Researcher: The target is large ribosomal subunit protein bL17, with this sequence: MPQRKLGKTGAHRKAMFRNMLTDFFRHGRIETTLPKAKELRSLAEKMITTAKTNDLSSRRKVLKYVKDKEVVKKLFDEIAPRYSERPGGYTRILKMYPRRGDAAEKAIIELVEE

The starting design is a 90-residue minibinder: MSELGRKLLAKMDRLFDTLEALADSRAEETPGVITRSPEERAAADRLFDEALAETGSRDVAFIVSEYVFRRSRGIPPGPDFAVLERILRQ

Folding the sequences together gives this model.
């Protein structure tokens, strides 16, 4: 059973999404492909919901994915409090395809306003 | 306002009017994902091409297209709106 490529591909993909998640919280939006934006949305909204509870257990859960401590601080102190009255739907995806013949579907994922 | 800014604003206003006229023909959207109908995309591609021709900048062409799209859907302007305002006033 060939396991080498599958495991390596999975590790690269996981690292990519951790980096994208960190960049997303750092800037409040990112441009990526539509499939990646949809996957990132699920992870980002889970992290925001987790960050509404500001305790050690929640911080440990977030640190599994967001390794930049300043971004973790931002998530708990600034981002999650914006959505304290909202049960979900903290992000939106804008599908942007202004050019004919572009190879990849472009999309913007961004945090919604309070 | 510069001649370039005036030309871009006129093109943006025309696209906005077109998108408003097309509102009833919008395709059904996946929840949380906002997209243009084929007709809206065709109109937005025209603005993109015209803005690119006027400015020589794909970044500016993208910013104007994104702004009009957001406006037509009642979505707040993106962070690049400050850049757009500066371009229009130059």
């Amino acid at each position: 059973m060939p396991q080498r490529k599958l495991g390596k591909t999975g590790a690269h993909r996981k690292a990519m999404f951790r980096n994208m998640l960190t960049d997303f919280f750092r800037h409040g939006r990112i441009e990526t492909t539509l499939p990646k934006a949809k996957e990132l949305r699920s992870l980002a909204e889970k992290m925001i919901t987790t960050a509404k509870t500001n305790d050690l257990s929640s911080r440990r859960k977030v640190l599994k994915y967001v390794k930049d401590k300043e971004v973790v601080k931002k998530l708990f102190d600034e981002i999650a409090p914006r959505y304290s009255e909202r049960p979900g739907g903290y992000t939106r995806i804008l599908k942007m395809y202004p050019r004919r013949g572009d190879a990849a579907e472009k999309a913007i994922i961004e945090l919604v306003e309070e | 306002m510069s001649e370039l800014g005036r030309k871009l604003l006129a093109k943006m206003d025309r696209l906005f009017d077109t998108l408003e006229a097309l509102a009833d023909s919008r395709a059904e959207e996946t929840p949380g994902v906002i997209t243009r109908s084929p007709e809206e995309r065709a109109a937005a591609d025209r603005l993109f091409d015209e803005a690119l021709a006027e400015t020589g900048s794909r970044d500016v062409a993208f910013i104007v297209s994104e702004y009009v799209f957001r406006r037509s859907r009642g979505i707040p302007p993106g962070p690049d709106f400050a850049v757009l305002e500066r371009i229009l006033r130059q």

Where does it sit?

Modeller: A binder loop runs along a target strand, making backbone hydrogen bonds to Ile93 and Lys95. Nearby, the target presents hydrophobic Leu94, Met96 and Ile108, bordered by charged Arg29, Arg92, Arg99 and Glu110. All structures and binding effects here are computed, and none has been tested experimentally.

Researcher: What does G32M do in that loop?

Modeller: The binder's Gly32 hydrogen-bonds through its backbone to the target's Arg41 and Ile93. With methionine, the design comes out behind in the prediction. It has no reliable pose to explain why. The starting sequence remains the parent, meaning the best design so far, on which each mutation is made.

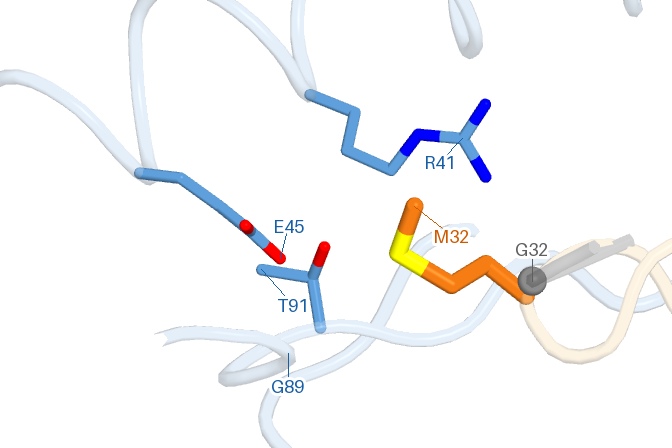
G32M, with the old side chain gray, the new one orange, and target residues Arg41, Glu45, Gly89 and Thr91 blue. Each close-up shows one of several predicted models, with close polar atoms joined by dashes; only those that persist from model to model count as bonds in the text.

Researcher: And G32K?

Modeller: Lysine replaces the same glycine, with its bonds to the target's Arg41 and Ile93. This design also falls behind the parent, and its placement is uncertain. Since both a neutral and a charged replacement lose ground, the loop may need glycine's small size or backbone freedom.

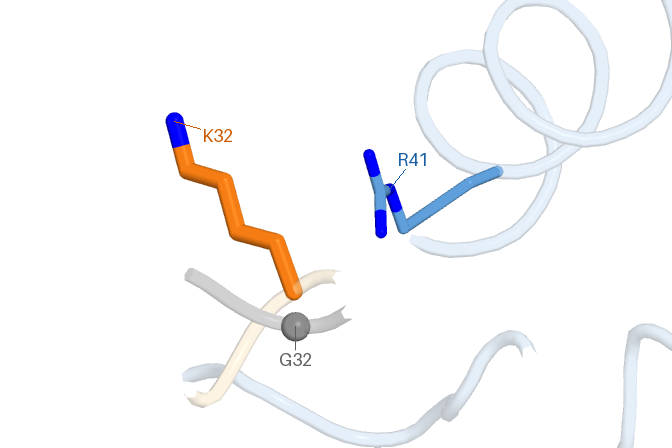
G32K beside the target's Arg41.

Researcher: What about I34Y, further along the loop?

Modeller: The binder's Ile34 pairs with the backbone of the target's Ile93 and Lys95 and rests against Leu94. The prediction puts this design far ahead, and it becomes the parent. Tyrosine keeps the backbone pairing and lies against the target's Arg92, which may explain the gain, as aromatic rings suit arginine's flat, charged end. Elsewhere, binder Pro31 takes over from Gly32 in bonding to target Arg41, while binder Glu66 and Ile75 reach target Ile108 and Leu94, respectively.

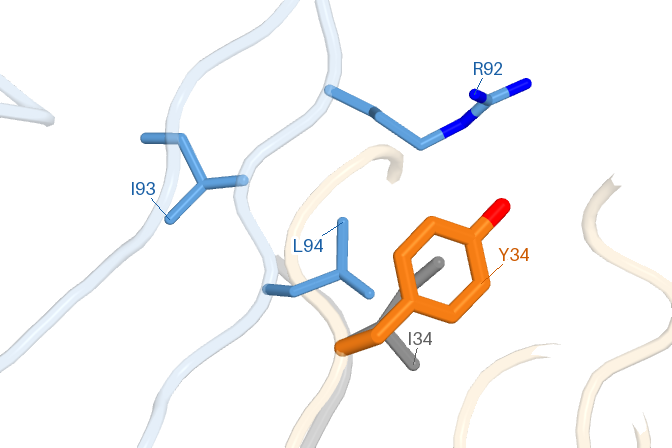
I34Y with the target's Arg92, Ile93 and Leu94.

Researcher: How does V33F fare next door?

Modeller: The binder's Val33 sits against the target's Ile93. Phenylalanine leaves the design far behind the parent, with no dependable pose. Valine's compact, branched shape suits an extended backbone, and a large ring may not fit beside the target strand.

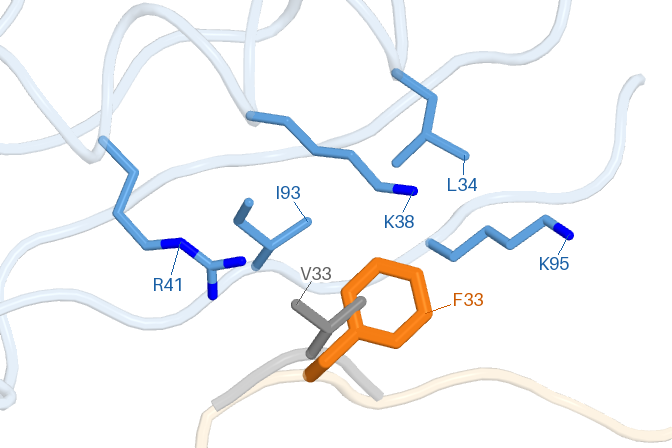
V33F among the target's Leu34, Lys38, Arg41, Ile93 and Lys95.

Researcher: What happens with P76I?

Modeller: Pro76, in the loop after the binder's third helix, contacts the target's Glu113. This design comes out far behind. Isoleucine only grazes target Glu114, binder Glu66 loses target Arg29 and Ile108, and binder Phe69 loses target Met96. Those distant losses suggest that proline's rigidity helps position the neighboring helix.

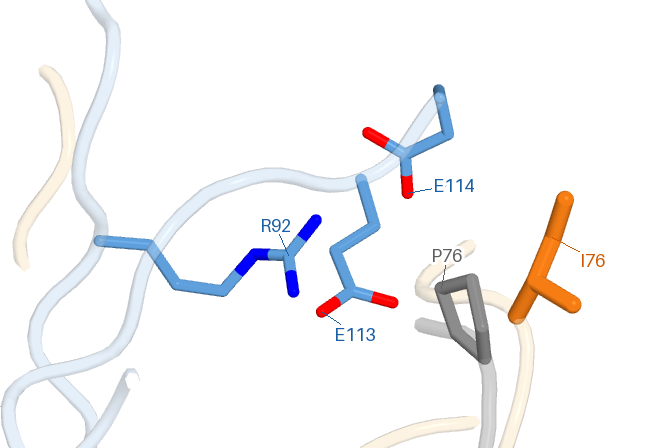
P76I near the target's Arg92, Glu113 and Glu114.

Researcher: And G32Q, with Tyr34 in place?

Modeller: In this parent, binder Gly32 pairs with the backbone of target Ile93. Glutamine lands far behind in the prediction. That pairing survives, but binder Pro31 loses its hydrogen bond to target Arg41. As with methionine and lysine, adding a long side chain probably disturbs the loop's shape.

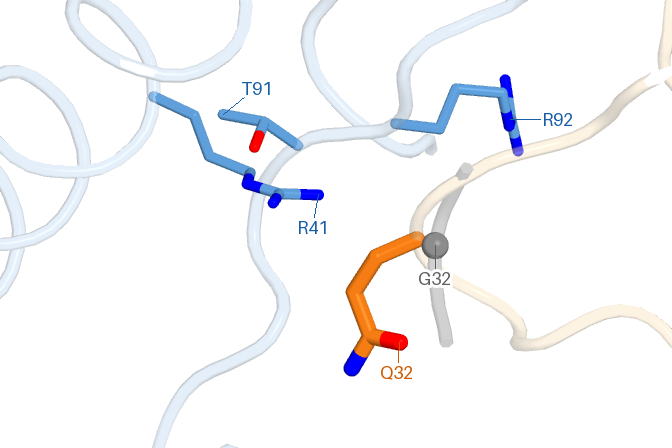
G32Q with the target's Arg41, Thr91 and Arg92.

Researcher: What does E66F do in the third helix?

Modeller: The binder's Glu66 forms a salt bridge with the target's Arg29 and touches Ile108. The design comes out ahead, so E66F joins I34Y in the parent. Phenylalanine spreads across the target's Leu94, Met96 and Ile108, although binder Phe69 leaves Met96. Covering this hydrophobic patch with a nonpolar ring is apparently worth more than the salt bridge.

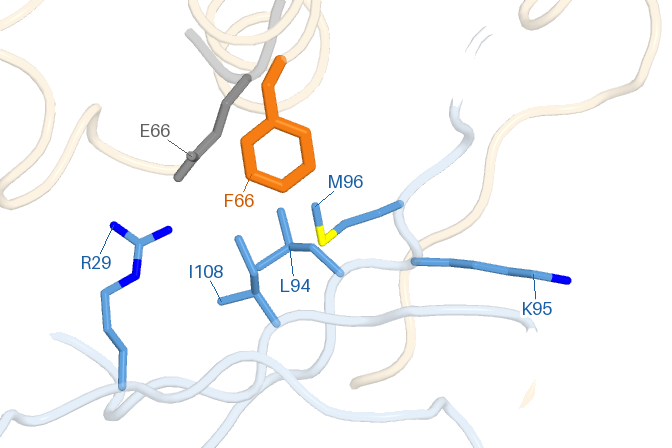
E66F with the target's Arg29, Leu94, Lys95, Met96 and Ile108.

Researcher: What about R41E, at the binder's own Arg41?

Modeller: That residue, in the second helix, leans on the target's Tyr97. Reversing its charge leaves the prediction about level, and the parent is kept. Glutamate still touches Tyr97, so this contact seems not to depend on the sign of the charge. Binder Arg58 moves near the similarly charged target Arg100, and binder Phe66 loses target Met96.

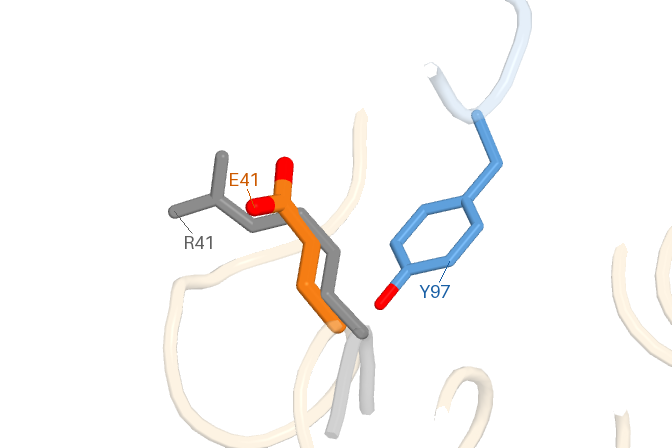
R41E beside the target's Tyr97.

Researcher: How does F66R compare?

Modeller: The binder's Phe66 covers the target's Leu94, Met96 and Ile108. Arginine puts the design behind. Of that patch it holds only Ile108, and it brings positive charge close to target Arg29. Binder Arg70 gains target Leu94, while binder Phe62 loses target Met96. Poorer hydrophobic coverage and charge repulsion are the likely costs.

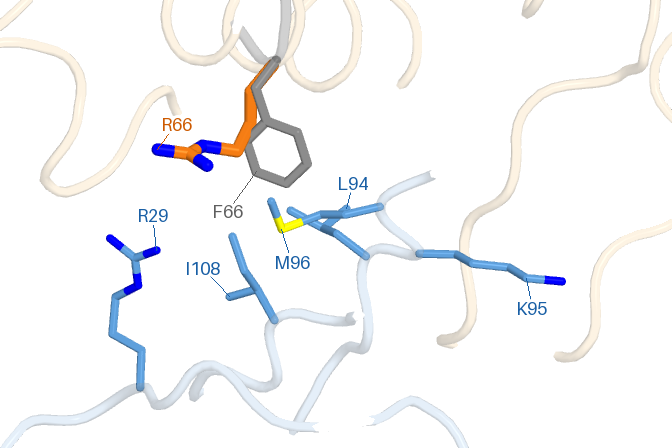
F66R with the target's Arg29, Leu94, Lys95, Met96 and Ile108.

Researcher: And R36L?

Modeller: Arg36, in the binder's strand-pairing loop, rests on the target's Tyr97. This design comes out behind the parent. Leucine makes a backbone hydrogen bond to Tyr97 in place of that packing, and binder Phe66 slips off target Met96. Arginine's longer side chain may be the better partner for the aromatic ring.

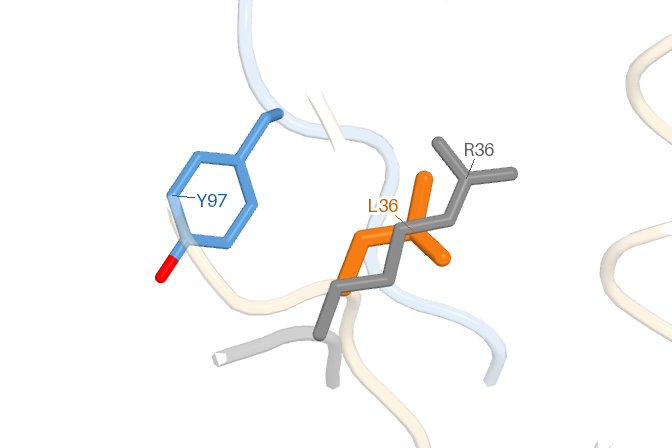
R36L beside the target's Tyr97.

Researcher: What does A82P do?

Modeller: Ala82, in the binder's fourth helix, has no lasting contact with the target. Proline comes out ahead in the prediction and is carried into the parent. It makes no lasting contact either, and binder Asp80 loses its salt bridge to target Arg29, so the contacts don't explain the gain. Proline might steady the binder's local backbone, but that is conjecture.

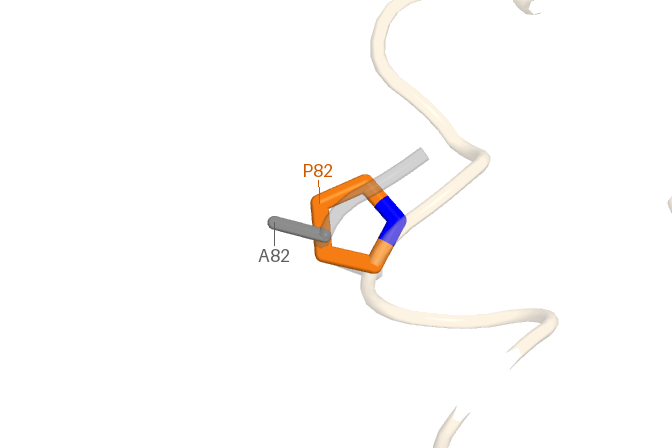
A82P, with no target residue near enough to be drawn.

Researcher: What about R70K?

Modeller: Arg70, in the binder's third helix, forms a salt bridge with the target's Glu110 while lying near its positively charged Arg92. With lysine, the design drops far behind. Both charge relationships persist, but binder Ile75 loses target Leu94. Binder Val33 gains target Lys95, and binder Asp80 again pairs with target Arg29. Charge alone seems insufficient, and arginine's reach and flat tip may support the surrounding packing.

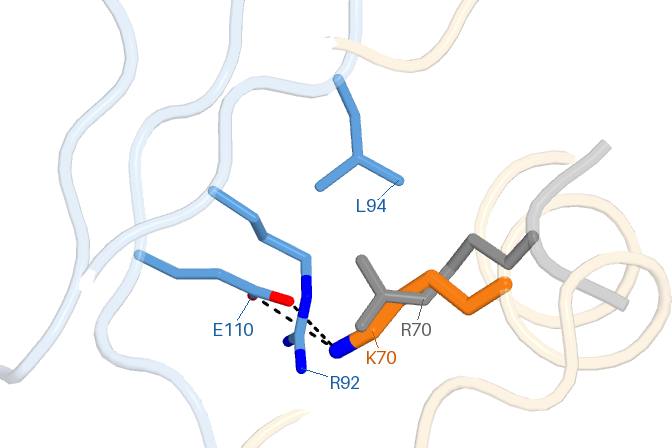
R70K with the target's Arg92, Leu94 and Glu110.

Researcher: And I75E, in the following loop?

Modeller: The binder's Ile75 nestles against the target's Arg92 and Leu94. Glutamate comes out far behind, and the binder cannot be placed with confidence. Although an acid could in principle pair with that arginine, putting charge against the leucine and giving up nonpolar packing probably cost more.

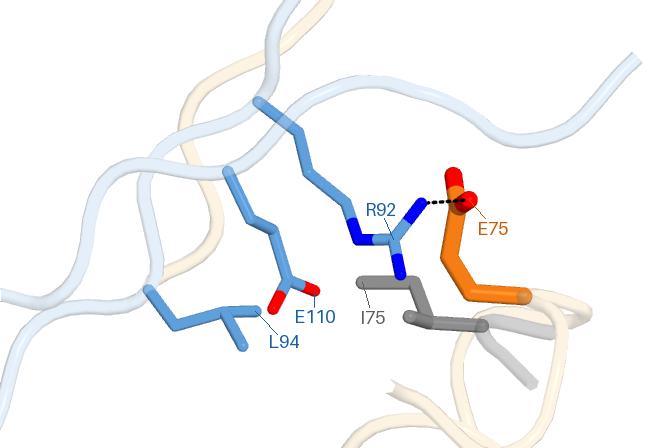
I75E with the target's Arg92, Leu94 and Glu110.

Researcher: How does A61V fare?

Modeller: Ala61 lies in the binder's third helix, without consistent target contact. The prediction places this design far behind the parent. Valine has no consistent contact either, and the salt bridge from binder Asp80 to target Arg29 returns, which doesn't account for the loss. Valine is bulkier and less suited to helices than alanine, so it may strain the binder's own fold.

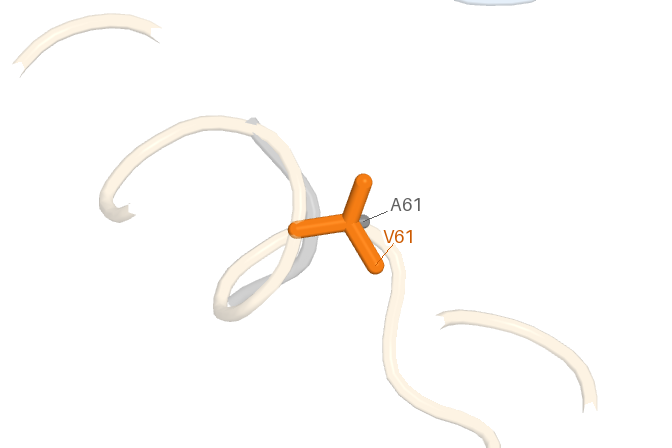
A61V, with the old binder laid onto the new pose and no target residue near enough to be drawn.

Researcher: And S65I, a turn along that helix?

Modeller: The binder's Ser65 also lacks a persistent partner on the target. Isoleucine comes out behind. No contacts are gained or lost, so the interface offers no explanation, though a larger, branched side chain could crowd its neighbors.

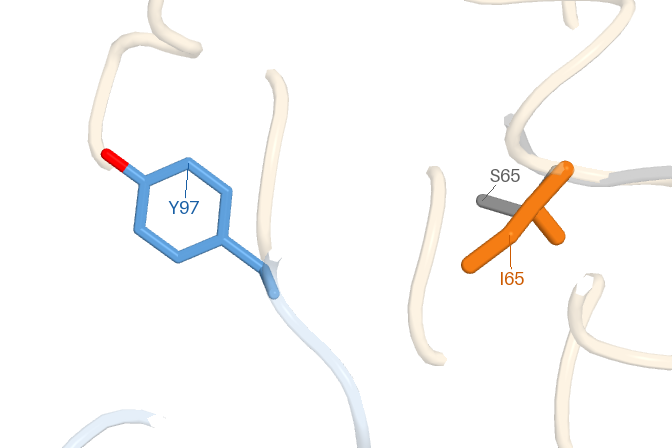
S65I near the target's Tyr97.

Researcher: What does I75L do?

Modeller: It moves the branch point of binder Ile75, which touches the target's Arg92 and Leu94. The design ends up behind the parent. Leucine reaches the same residues, so the difference presumably lies in finer fit. It loses less than glutamate does, suggesting that both nonpolar character and shape matter here.

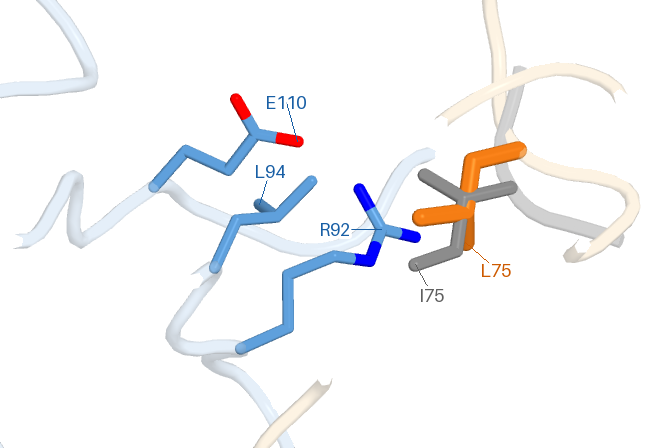
I75L with the target's Arg92, Leu94 and Glu110.

Researcher: What about F48I, in the second helix?

Modeller: The binder's Phe48 lies against the target's Arg99. In the prediction, isoleucine falls behind. It only brushes Arg99, which binder Phe62 now contacts. Binder Pro31 also loses its bond to target Arg41, and binder Pro76 leaves target Glu113. A broad ring probably gives Arg99 a better surface than a short, branched chain does.

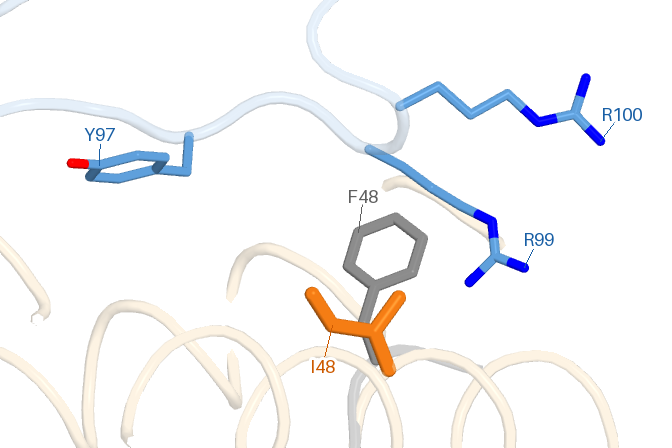
F48I with the target's Tyr97, Arg99 and Arg100.

Researcher: And F66W?

Modeller: Tryptophan enlarges the ring of binder Phe66, which sits on the target's Leu94, Met96 and Ile108. This design comes out far behind. Tryptophan touches the same patch, but binder Phe62 loses Met96 and binder Ile75 loses Leu94. The extra bulk seems to push these neighbors off the target.

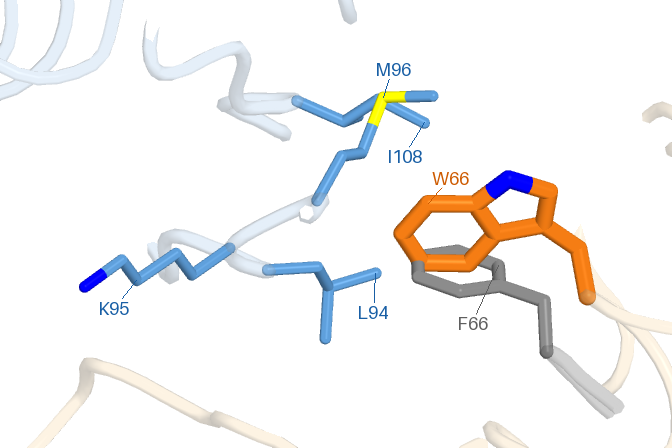
F66W with the target's Leu94, Lys95, Met96 and Ile108.

Researcher: Which design is best overall?

Modeller: The one carrying I34Y, E66F and A82P. It comes out far ahead of the start in the prediction, and its interface is modelled with confidence.

Its sequence is: MSELGRKLLAKMDRLFDTLEALADSRAEETPGVYTRSPEERAAADRLFDEALAETGSRDVAFIVSFYVFRRSRGIPPGPDFPVLERILRQ

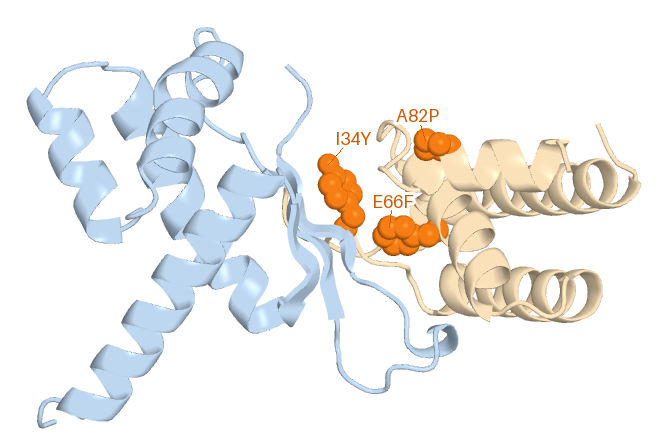
The whole final complex, with the target pale blue, the binder pale orange and the side chains that differ from the start as orange spheres.

Researcher: What does this target want from a binder?

Modeller: The predictions favor a loop paired with the backbone of the target's Ile93 and Lys95, with glycine at binder position 32, compact valine at 33, and tyrosine at 34 against target Arg92 and Leu94. On the target's patch of Leu94, Met96 and Ile108, they favor phenylalanine at binder position 66 over charged residues or the larger tryptophan.

Around that center, they prefer binder Phe48 against target Arg99, binder Arg36 against target Tyr97, and binder Arg70 paired with target Glu110. The binder's Ile75 and Pro76 are best kept, and proline is favored at 82 without direct contact.

They argue against long side chains at binder position 32, a large ring at 33, an acid at 75, and bulkier branched residues at 61 or 65. Even R70K and I75L weaken predicted binding, so side-chain shape appears to matter alongside charge and hydrophobicity.